# Reading the interface between a minibinder and a calcium binding protein

The target is a calcium binding protein from Echinostomatoidea, or possibly one domain of it: MPSVQEVEKLLHVLDRNGDGKVSAEELKAFADDSKCPLDSNKIKAFIKEHDKNKDGKLDLKELVSILSS

The starting design is a 93-residue minibinder: SNPGRPPHVEFFEILAEIVDHMAKEIRELAEAGELKRAKELLEKFNVIVKQLRSMVRYMKELGLLDEVKAIIKKTKDPTAKRILEEFLKEAEN

Computed backbone of the complex, before any changes:
Amino acid sequence: MPSVQEVEKLLHVLDRNGDGKVSAEELKAFADDSKCPLDSNKIKAFIKEHDKNKDGKLDLKELVSILSS
Amino acid sequence: SNPGRPPHVEFFEILAEIVDHMAKEIRELAEAGELKRAKELLEKFNVIVKQLRSMVRYMKELGLLDEVKAIIKKTKDPTAKRILEEFLKEAEN
């Protein structure tokens, strides 16, 4: 099972504005910086499906829950 | 039809696709002499790769290694592909 520390480090890498969360827009922007043609609808659907508090983002607790479930 | 995929598979696929392209970009930056940018991207790459390693081990426990194999098959960059294949071998060990 992935550790909370590993997930926190991943979140820090993906979190472009430093708010402790990752949005679909931030993940897409990260992919674009890496020249990855990620489907924005796929990203949006993933975030929306697992965004428990409906703020359009995934926080550390939500990411750990996804990866540990 | 196709029922919804487990979230582990969805997120693994997103991250795997990102590192596939990151590996190519890192190599191209290094070859162009843009070593500071290449190093910055490599540091992020290593964090994501470590997460992928842990996910493969957990996906074995969940019976999802066939999904990992399918994603590796789609991975184009030889370095990224070799890394993911190594994680698969470790989990099957």

The site includes the target's hydrophobic Leu10, Phe30, Leu38, Phe46, Leu63, Ile66 and Leu67, together with its Lys35–Pro37 loop segment and both ends of its chain. The binder meets it with helices 1 and 2. Every structure and binding effect described here comes from computer prediction, not measurement. Each design is made from, and compared with, the incumbent, meaning the best design so far.

## The middle and far end of helix 1

What happens with isoleucine in place of Leu15 and alanine in place of Glu25, both on binder helix 1?

The modelled interface deteriorates sharply, and the starting design stays. Leu15 only grazes target Leu10, while Glu25 rests against target Lys35. The variant cannot be placed reliably on the target, so there are no new contacts to compare, and neither substitution can be singled out.

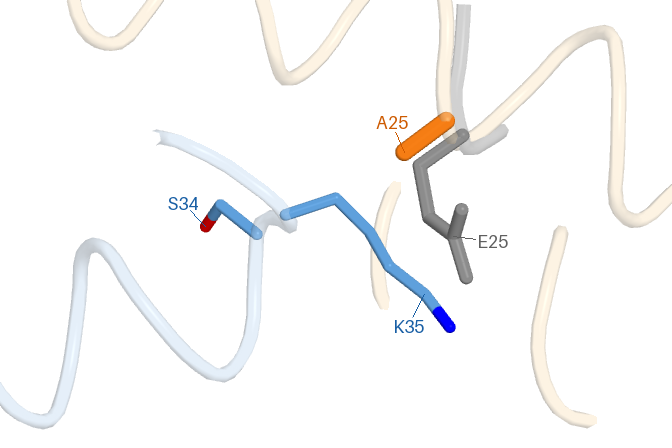
Alanine (orange) in place of binder Glu25 (gray), with target Ser34 and Lys35 in blue. These views use one predicted model apiece and draw its polar contacts as dashes; some don't hold up in repeat predictions, and the text doesn't count them.

What does methionine in place of the binder's Ile14 do?

The modelled interface improves, making this design the incumbent. Isoleucine contacts target Phe46, whereas methionine reaches target Leu38 as well. Its longer, unbranched side chain probably bridges these hydrophobic residues better, outweighing a lost hydrogen bond between binder His8 and the backbone of target Ile66.

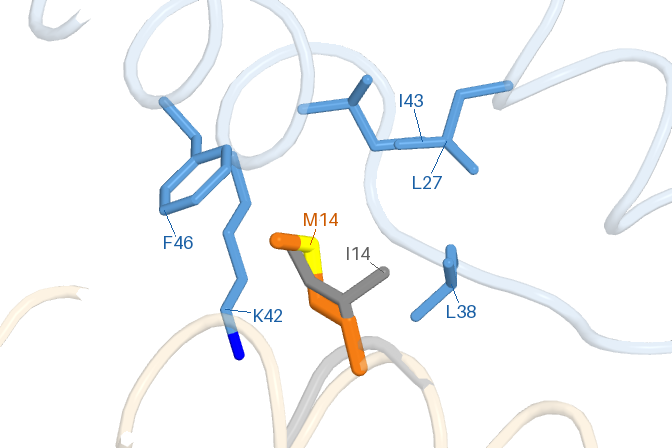
Methionine in place of Ile14, with target Leu27, Leu38, Lys42, Ile43 and Phe46.

How does the binder fare with lysine in place of Leu15?

A large deterioration of the modelled interface follows, so leucine stays. Its faint contact with target Leu10 gives way to a complex with no dependable arrangement. A charge may be costly beside this hydrophobic surface, or leucine may help support the binder's own fold.

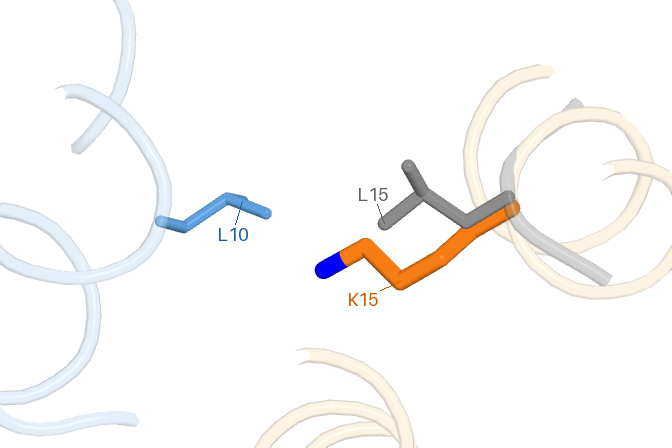
Lysine in place of Leu15, overlaid on the earlier design's pose beside target Leu10.

## The face of helix 2

What comes of isoleucine in place of Leu41, on binder helix 2?

The modelled interface is essentially unchanged, and the incumbent stands. Leucine merely brushes target Ser34, and isoleucine has no lasting contact, suggesting that this position contributes little directly.

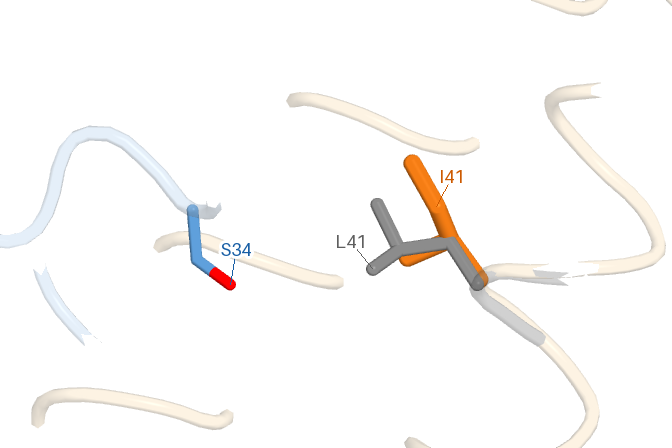
Isoleucine in place of Leu41, with target Ser34.

Further along that helix, what about proline in place of Gln51 with leucine in place of Tyr58?

The modelled interface deteriorates, and both are dropped. Position 51 still touches target Leu10, but proline tends to disrupt helices. Leu58 retains contact with target Met1 while losing tyrosine's hydrogen bonds to the backbone of target Ser68 and Ser69. Either substitution could be responsible.

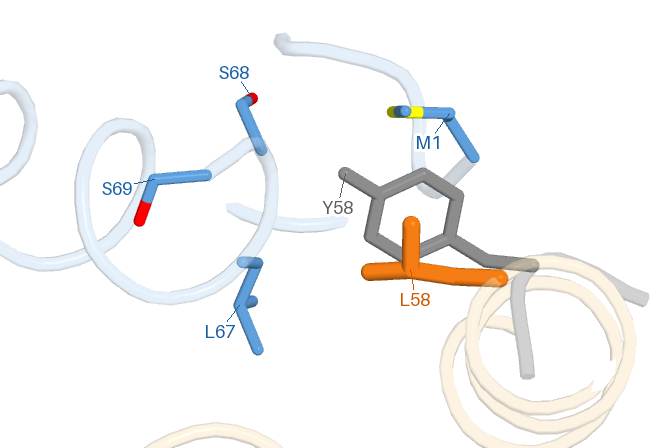
Leucine in place of Tyr58, with target Met1, Leu67, Ser68 and Ser69.

What if helix 2 carries glutamine in place of Val47 and methionine in place of Ile48?

The modelled interface deteriorates greatly, so neither is kept. Valine lies against target Lys9 and Val13, but glutamine keeps only the latter. Methionine meets target Phe30, as isoleucine does. Elsewhere, binder His8 and Glu17 lose contacts with target Ser69 and Leu38 respectively. Compact hydrophobic side chains may fit this patch better, though the pair's effects cannot be separated.

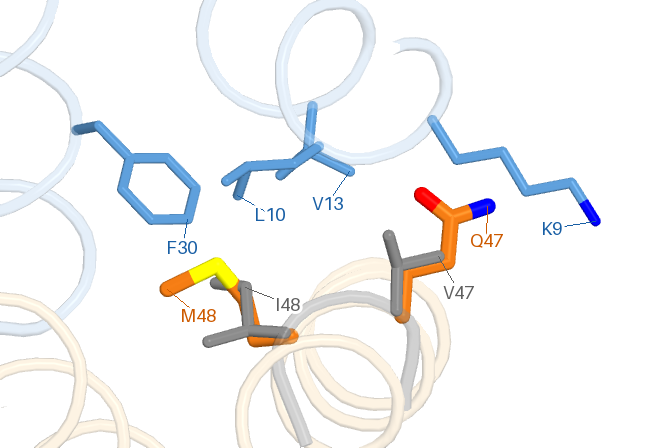
Glutamine in place of Val47 and methionine in place of Ile48, with target Lys9, Leu10, Val13 and Phe30.

## Around the rim of the site

What is the effect of serine in place of His8 and phenylalanine in place of Glu17, on binder helix 1?

Together they improve the modelled interface, and both join Met14 in the incumbent. Like histidine, Ser8 touches target Leu67 and hydrogen-bonds to target Ser69, but its backbone also bonds to the backbones of target Ile66 and Ser69. Phe17 keeps glutamate's contacts with target Cys36 and Leu38 and adds target Pro37. The small serine may allow a closer approach, and an aromatic ring plausibly suits the largely nonpolar loop, but neither earns the credit alone.

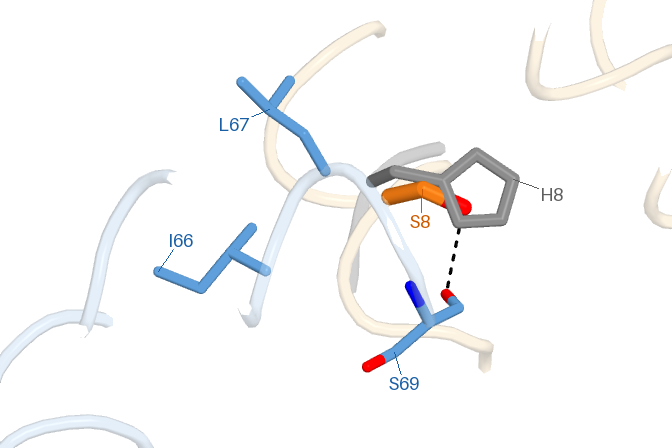
Serine in place of His8, with target Ile66, Leu67 and Ser69.

What follows from alanine in place of Lys50, on binder helix 2?

The modelled interface holds level, and lysine is retained. Lys50 sits near the similarly positive target Lys9, while alanine makes no stable contact. Removing that possible repulsion brings no clear benefit, perhaps because flexible lysines can already avoid each other.

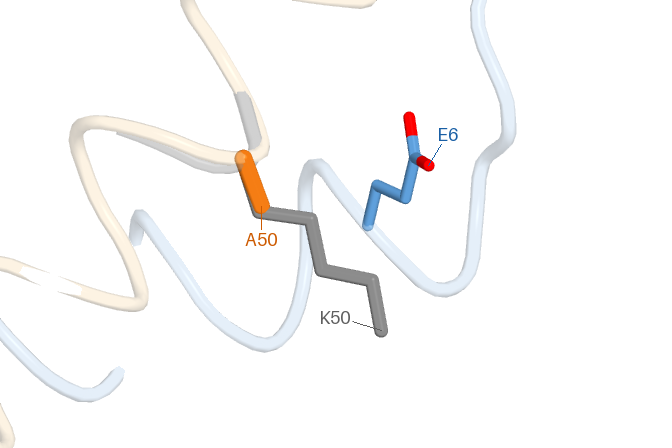
Alanine in place of Lys50, with target Glu6.

How does arginine in place of Glu25, on binder helix 1, compare?

There is little change in the modelled interface, so glutamate stays. Both side chains lie along target Ser34 and Lys35, although arginine brings a positive charge near that lysine. The sign of the charge seems to matter little here.

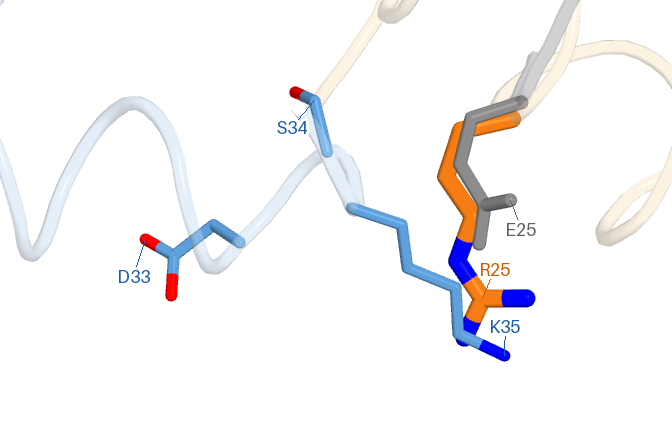
Arginine in place of Glu25, with target Asp33, Ser34 and Lys35.

What results from methionine in place of Phe17 on helix 1, with phenylalanine in place of Leu62 on helix 2?

The modelled interface deteriorates severely, and the pair is discarded. Met17 still meets target Cys36 and Leu38 but gives up target Pro37. Leu62 skims target Ser68 and Ser69, whereas Phe62 finds no consistent partner. Binder Pro7 also comes away from target His50, Ile66 and Ser69, suggesting a wider shift that either substitution might cause.

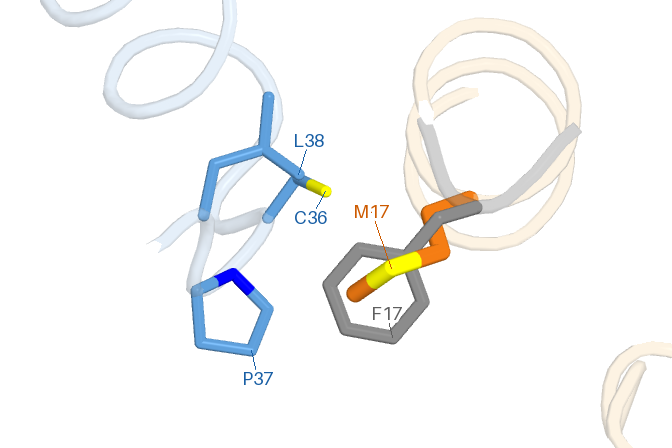
Methionine in place of Phe17, with target Cys36, Pro37 and Leu38.

What does alanine in place of the binder's Glu25 do on its own?

The modelled interface deteriorates, leaving glutamate in place. Alanine loses target Lys35 and hardly reaches target Ser34, and the salt bridge from binder Glu13 to target Lys42 disappears. Since arginine is tolerated, length probably matters more than charge. The steeper decline when Ala25 accompanies Ile15 hints that isoleucine does harm too, although that design has a different parent.

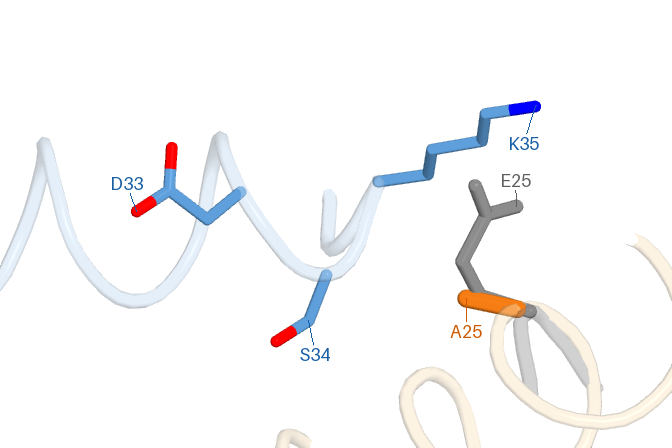
Alanine in place of Glu25, with target Asp33, Ser34 and Lys35.

At the start of binder helix 1, what about glutamate in place of Pro7?

Here the modelled interface deteriorates, and proline remains. Both residues contact target His50, Ile66 and Ser69. However, binder Ser8 loses its backbone-to-backbone bond with target Ser69, and binder Glu13 its salt bridge with target Lys42. Proline's rigid ring may help position the helix for these interactions.

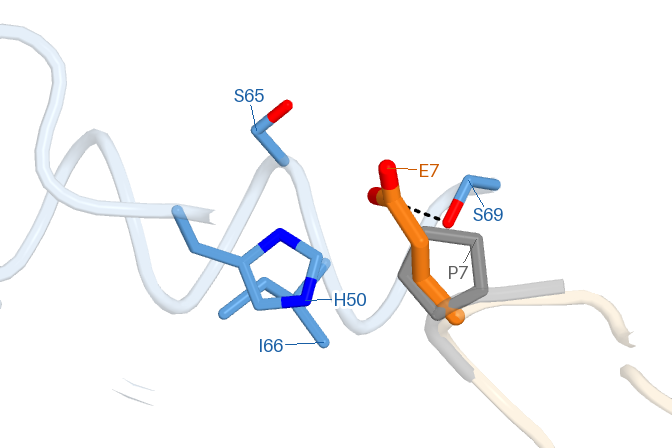
Glutamate in place of Pro7, with target His50, Ser65, Ile66 and Ser69.

## The hydrophobic centre and its borders

How does a design fare with leucine in place of Ser54 on helix 2 and aspartate in place of Glu92 on helix 4?

Its modelled interface deteriorates, so the incumbent stands. Serine hydrogen-bonds to target Glu6, whereas leucine can only lean against it. Position 92 has no persistent target contact in either form. The lost bond is thus the likelier cause, though this design does not isolate it.

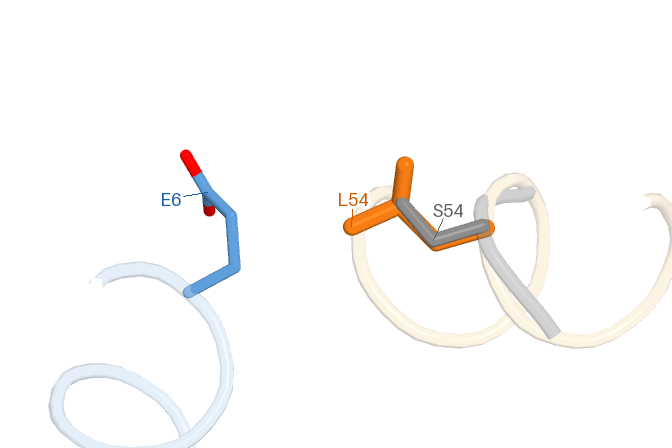
Leucine in place of Ser54, with target Glu6.

What happens with leucine in place of Phe11 on helix 1 and glutamate in place of Ser54 on helix 2?

The modelled interface deteriorates, and neither is carried forward. Phe11 nestles among target Leu10, Phe46, Leu63, Ile66 and Leu67, and the smaller leucine loses target Leu10 and Leu63. Glu54 forfeits the bond to target Glu6, which may repel it. Both losses could contribute.

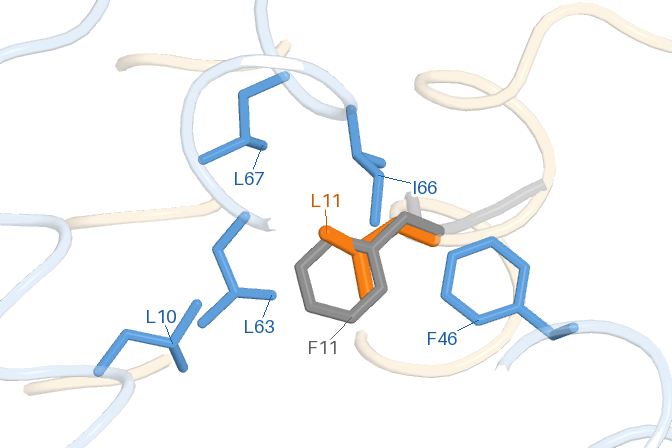
Leucine in place of Phe11, with target Leu10, Phe46, Leu63, Ile66 and Leu67.

What about tyrosine in place of the binder's Phe11?

The result is a deterioration of the modelled interface, so phenylalanine stays. The ring loses target Leu10 while keeping its other neighbours. Tyrosine adds only a hydroxyl, and that polar group is probably hard to accommodate in such hydrophobic surroundings.

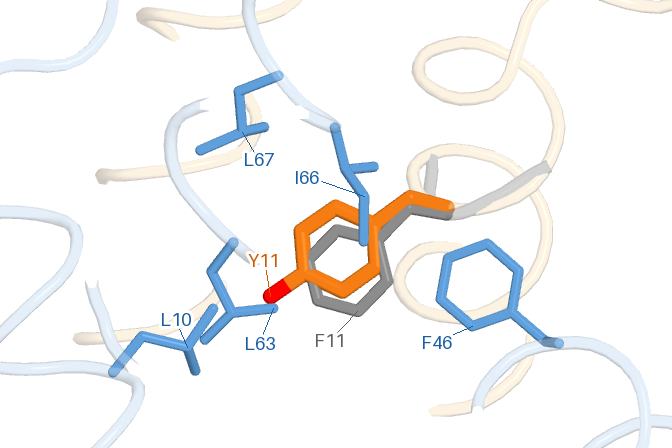
Tyrosine in place of Phe11, with target Leu10, Phe46, Leu63, Ile66 and Leu67.

In the binder loop before helix 1, what does isoleucine in place of Pro6 do?

It leaves the modelled interface much the same and is not adopted. Each residue makes only glancing contact with target Ser69, so there seems little to gain or lose.

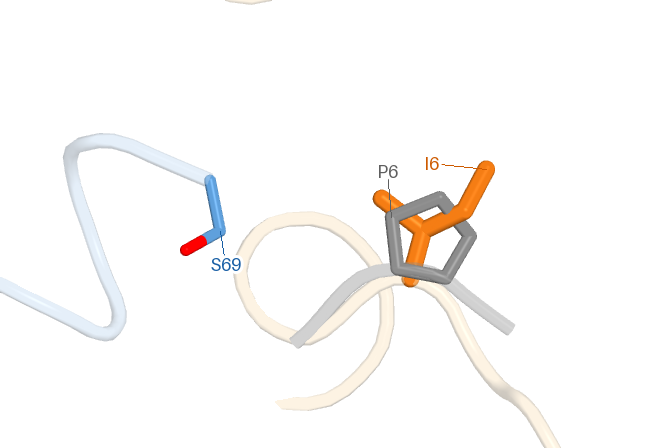
Isoleucine in place of Pro6, with target Ser69.

What comes of histidine in place of Tyr58, on binder helix 2?

The modelled interface holds steady, and tyrosine is kept. In this incumbent, Tyr58 lies against target Met1 and Pro2 and hydrogen-bonds to the former's backbone. Histidine instead touches target Ser68 and bonds to the backbone of target Ser68 and Ser69. A polar ring can apparently engage either end of the target chain to similar effect.

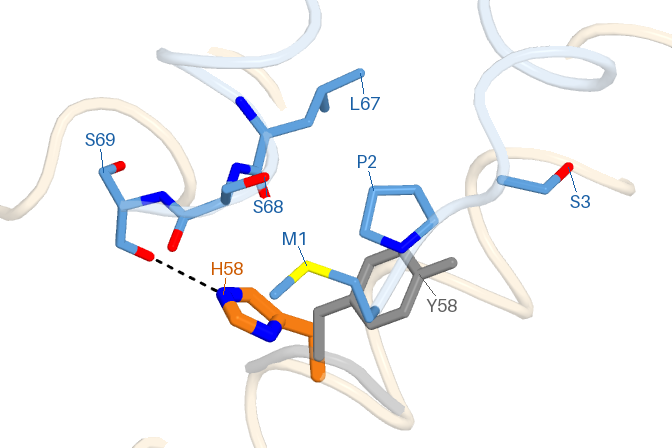
Histidine in place of Tyr58, with target Met1, Pro2, Ser68 and Ser69.

What is the effect of glutamine in place of Met22, on binder helix 1?

The modelled interface improves, and this design becomes the incumbent. Methionine contacts target Phe30 and Ser34, and glutamine only the serine, so the local contacts do not explain the gain. Elsewhere, binder Ile18 now reaches target Ala31 and binder Lys44 forms a salt bridge with target Asp33. The benefit may come from these neighbours settling differently.

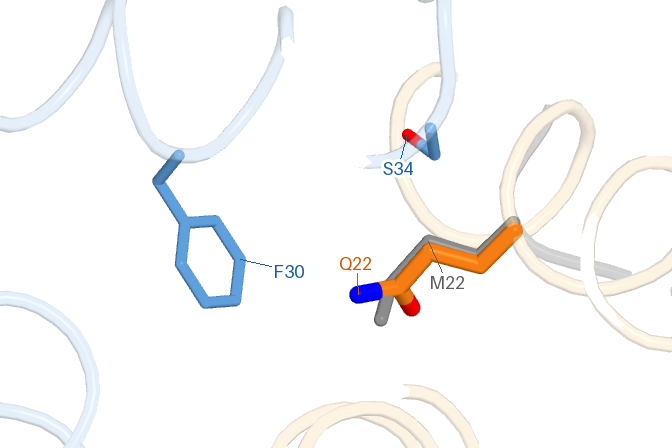
Glutamine in place of Met22, with target Phe30 and Ser34.

How does the binder fare with glutamine in place of Phe11?

The modelled interface deteriorates drastically, and phenylalanine is retained. With the ring gone from among target Leu10, Phe46, Leu63, Ile66 and Leu67, no trustworthy binding arrangement emerges. Taken with the leucine and tyrosine designs, this suggests that the pocket needs both bulk and nonpolar character.

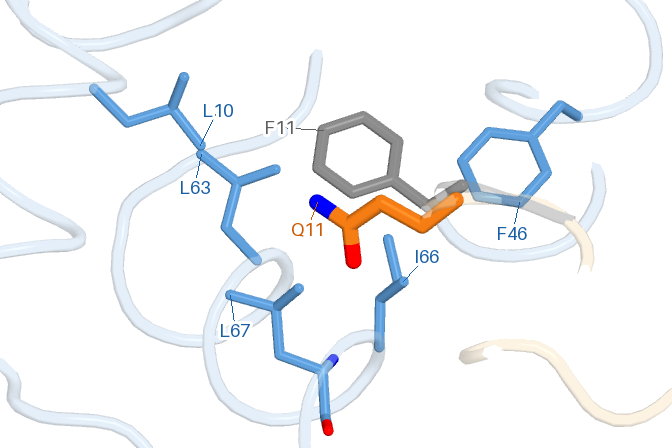
Glutamine in place of Phe11, overlaid on the earlier design's pose among target Leu10, Phe46, Leu63, Ile66 and Leu67.

## The whole interface

The best design overall is: SNPGRPPSVEFFEMLAFIVDHQAKEIRELAEAGELKRAKELLEKFNVIVKQLRSMVRYMKELGLLDEVKAIIKKTKDPTAKRILEEFLKEAEN

It carries serine in place of His8, methionine in place of Ile14, phenylalanine in place of Glu17 and glutamine in place of Met22. Its modelled interface is greatly improved over the start and is predicted with confidence.

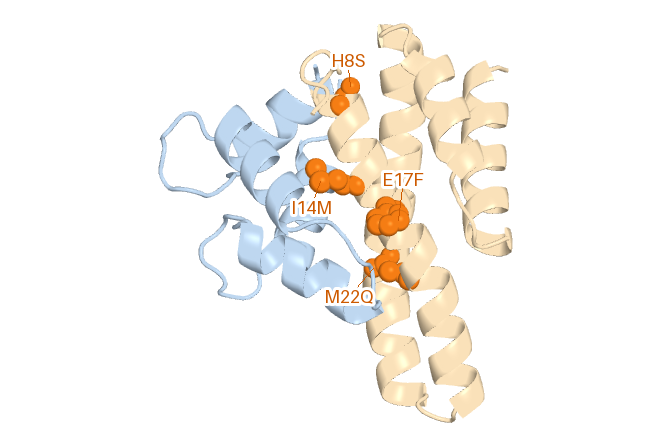
The whole final complex, with the target pale blue, the binder pale orange and the side chains that differ from the start as orange spheres.

Against this target, the predictions favor a hydrophobic stripe on binder helix 1. Phenylalanine at 11 fills the central pocket, methionine at 14 spans target Leu38 and Phe46, and phenylalanine at 17 covers the loop around target Pro37. Proline at 7 and a small serine at 8 suit the end of the target chain, although the evidence for positions 8 and 17 comes only from paired substitutions. Further along, the predictions favor polar glutamine at 22 and a long side chain of either charge at 25.

On binder helix 2, where the evidence is also mostly paired, they favor compact hydrophobic residues at 47 and 48, serine at 54 to bond with target Glu6, and a hydrogen-bonding ring at 58. Binder positions 6, 41 and 50 appear indifferent to the substitutions tried. The predictions argue against polar or smaller residues at 11, replacing Leu15 or Pro7, shortening position 25 and, more tentatively, putting proline within helix 2.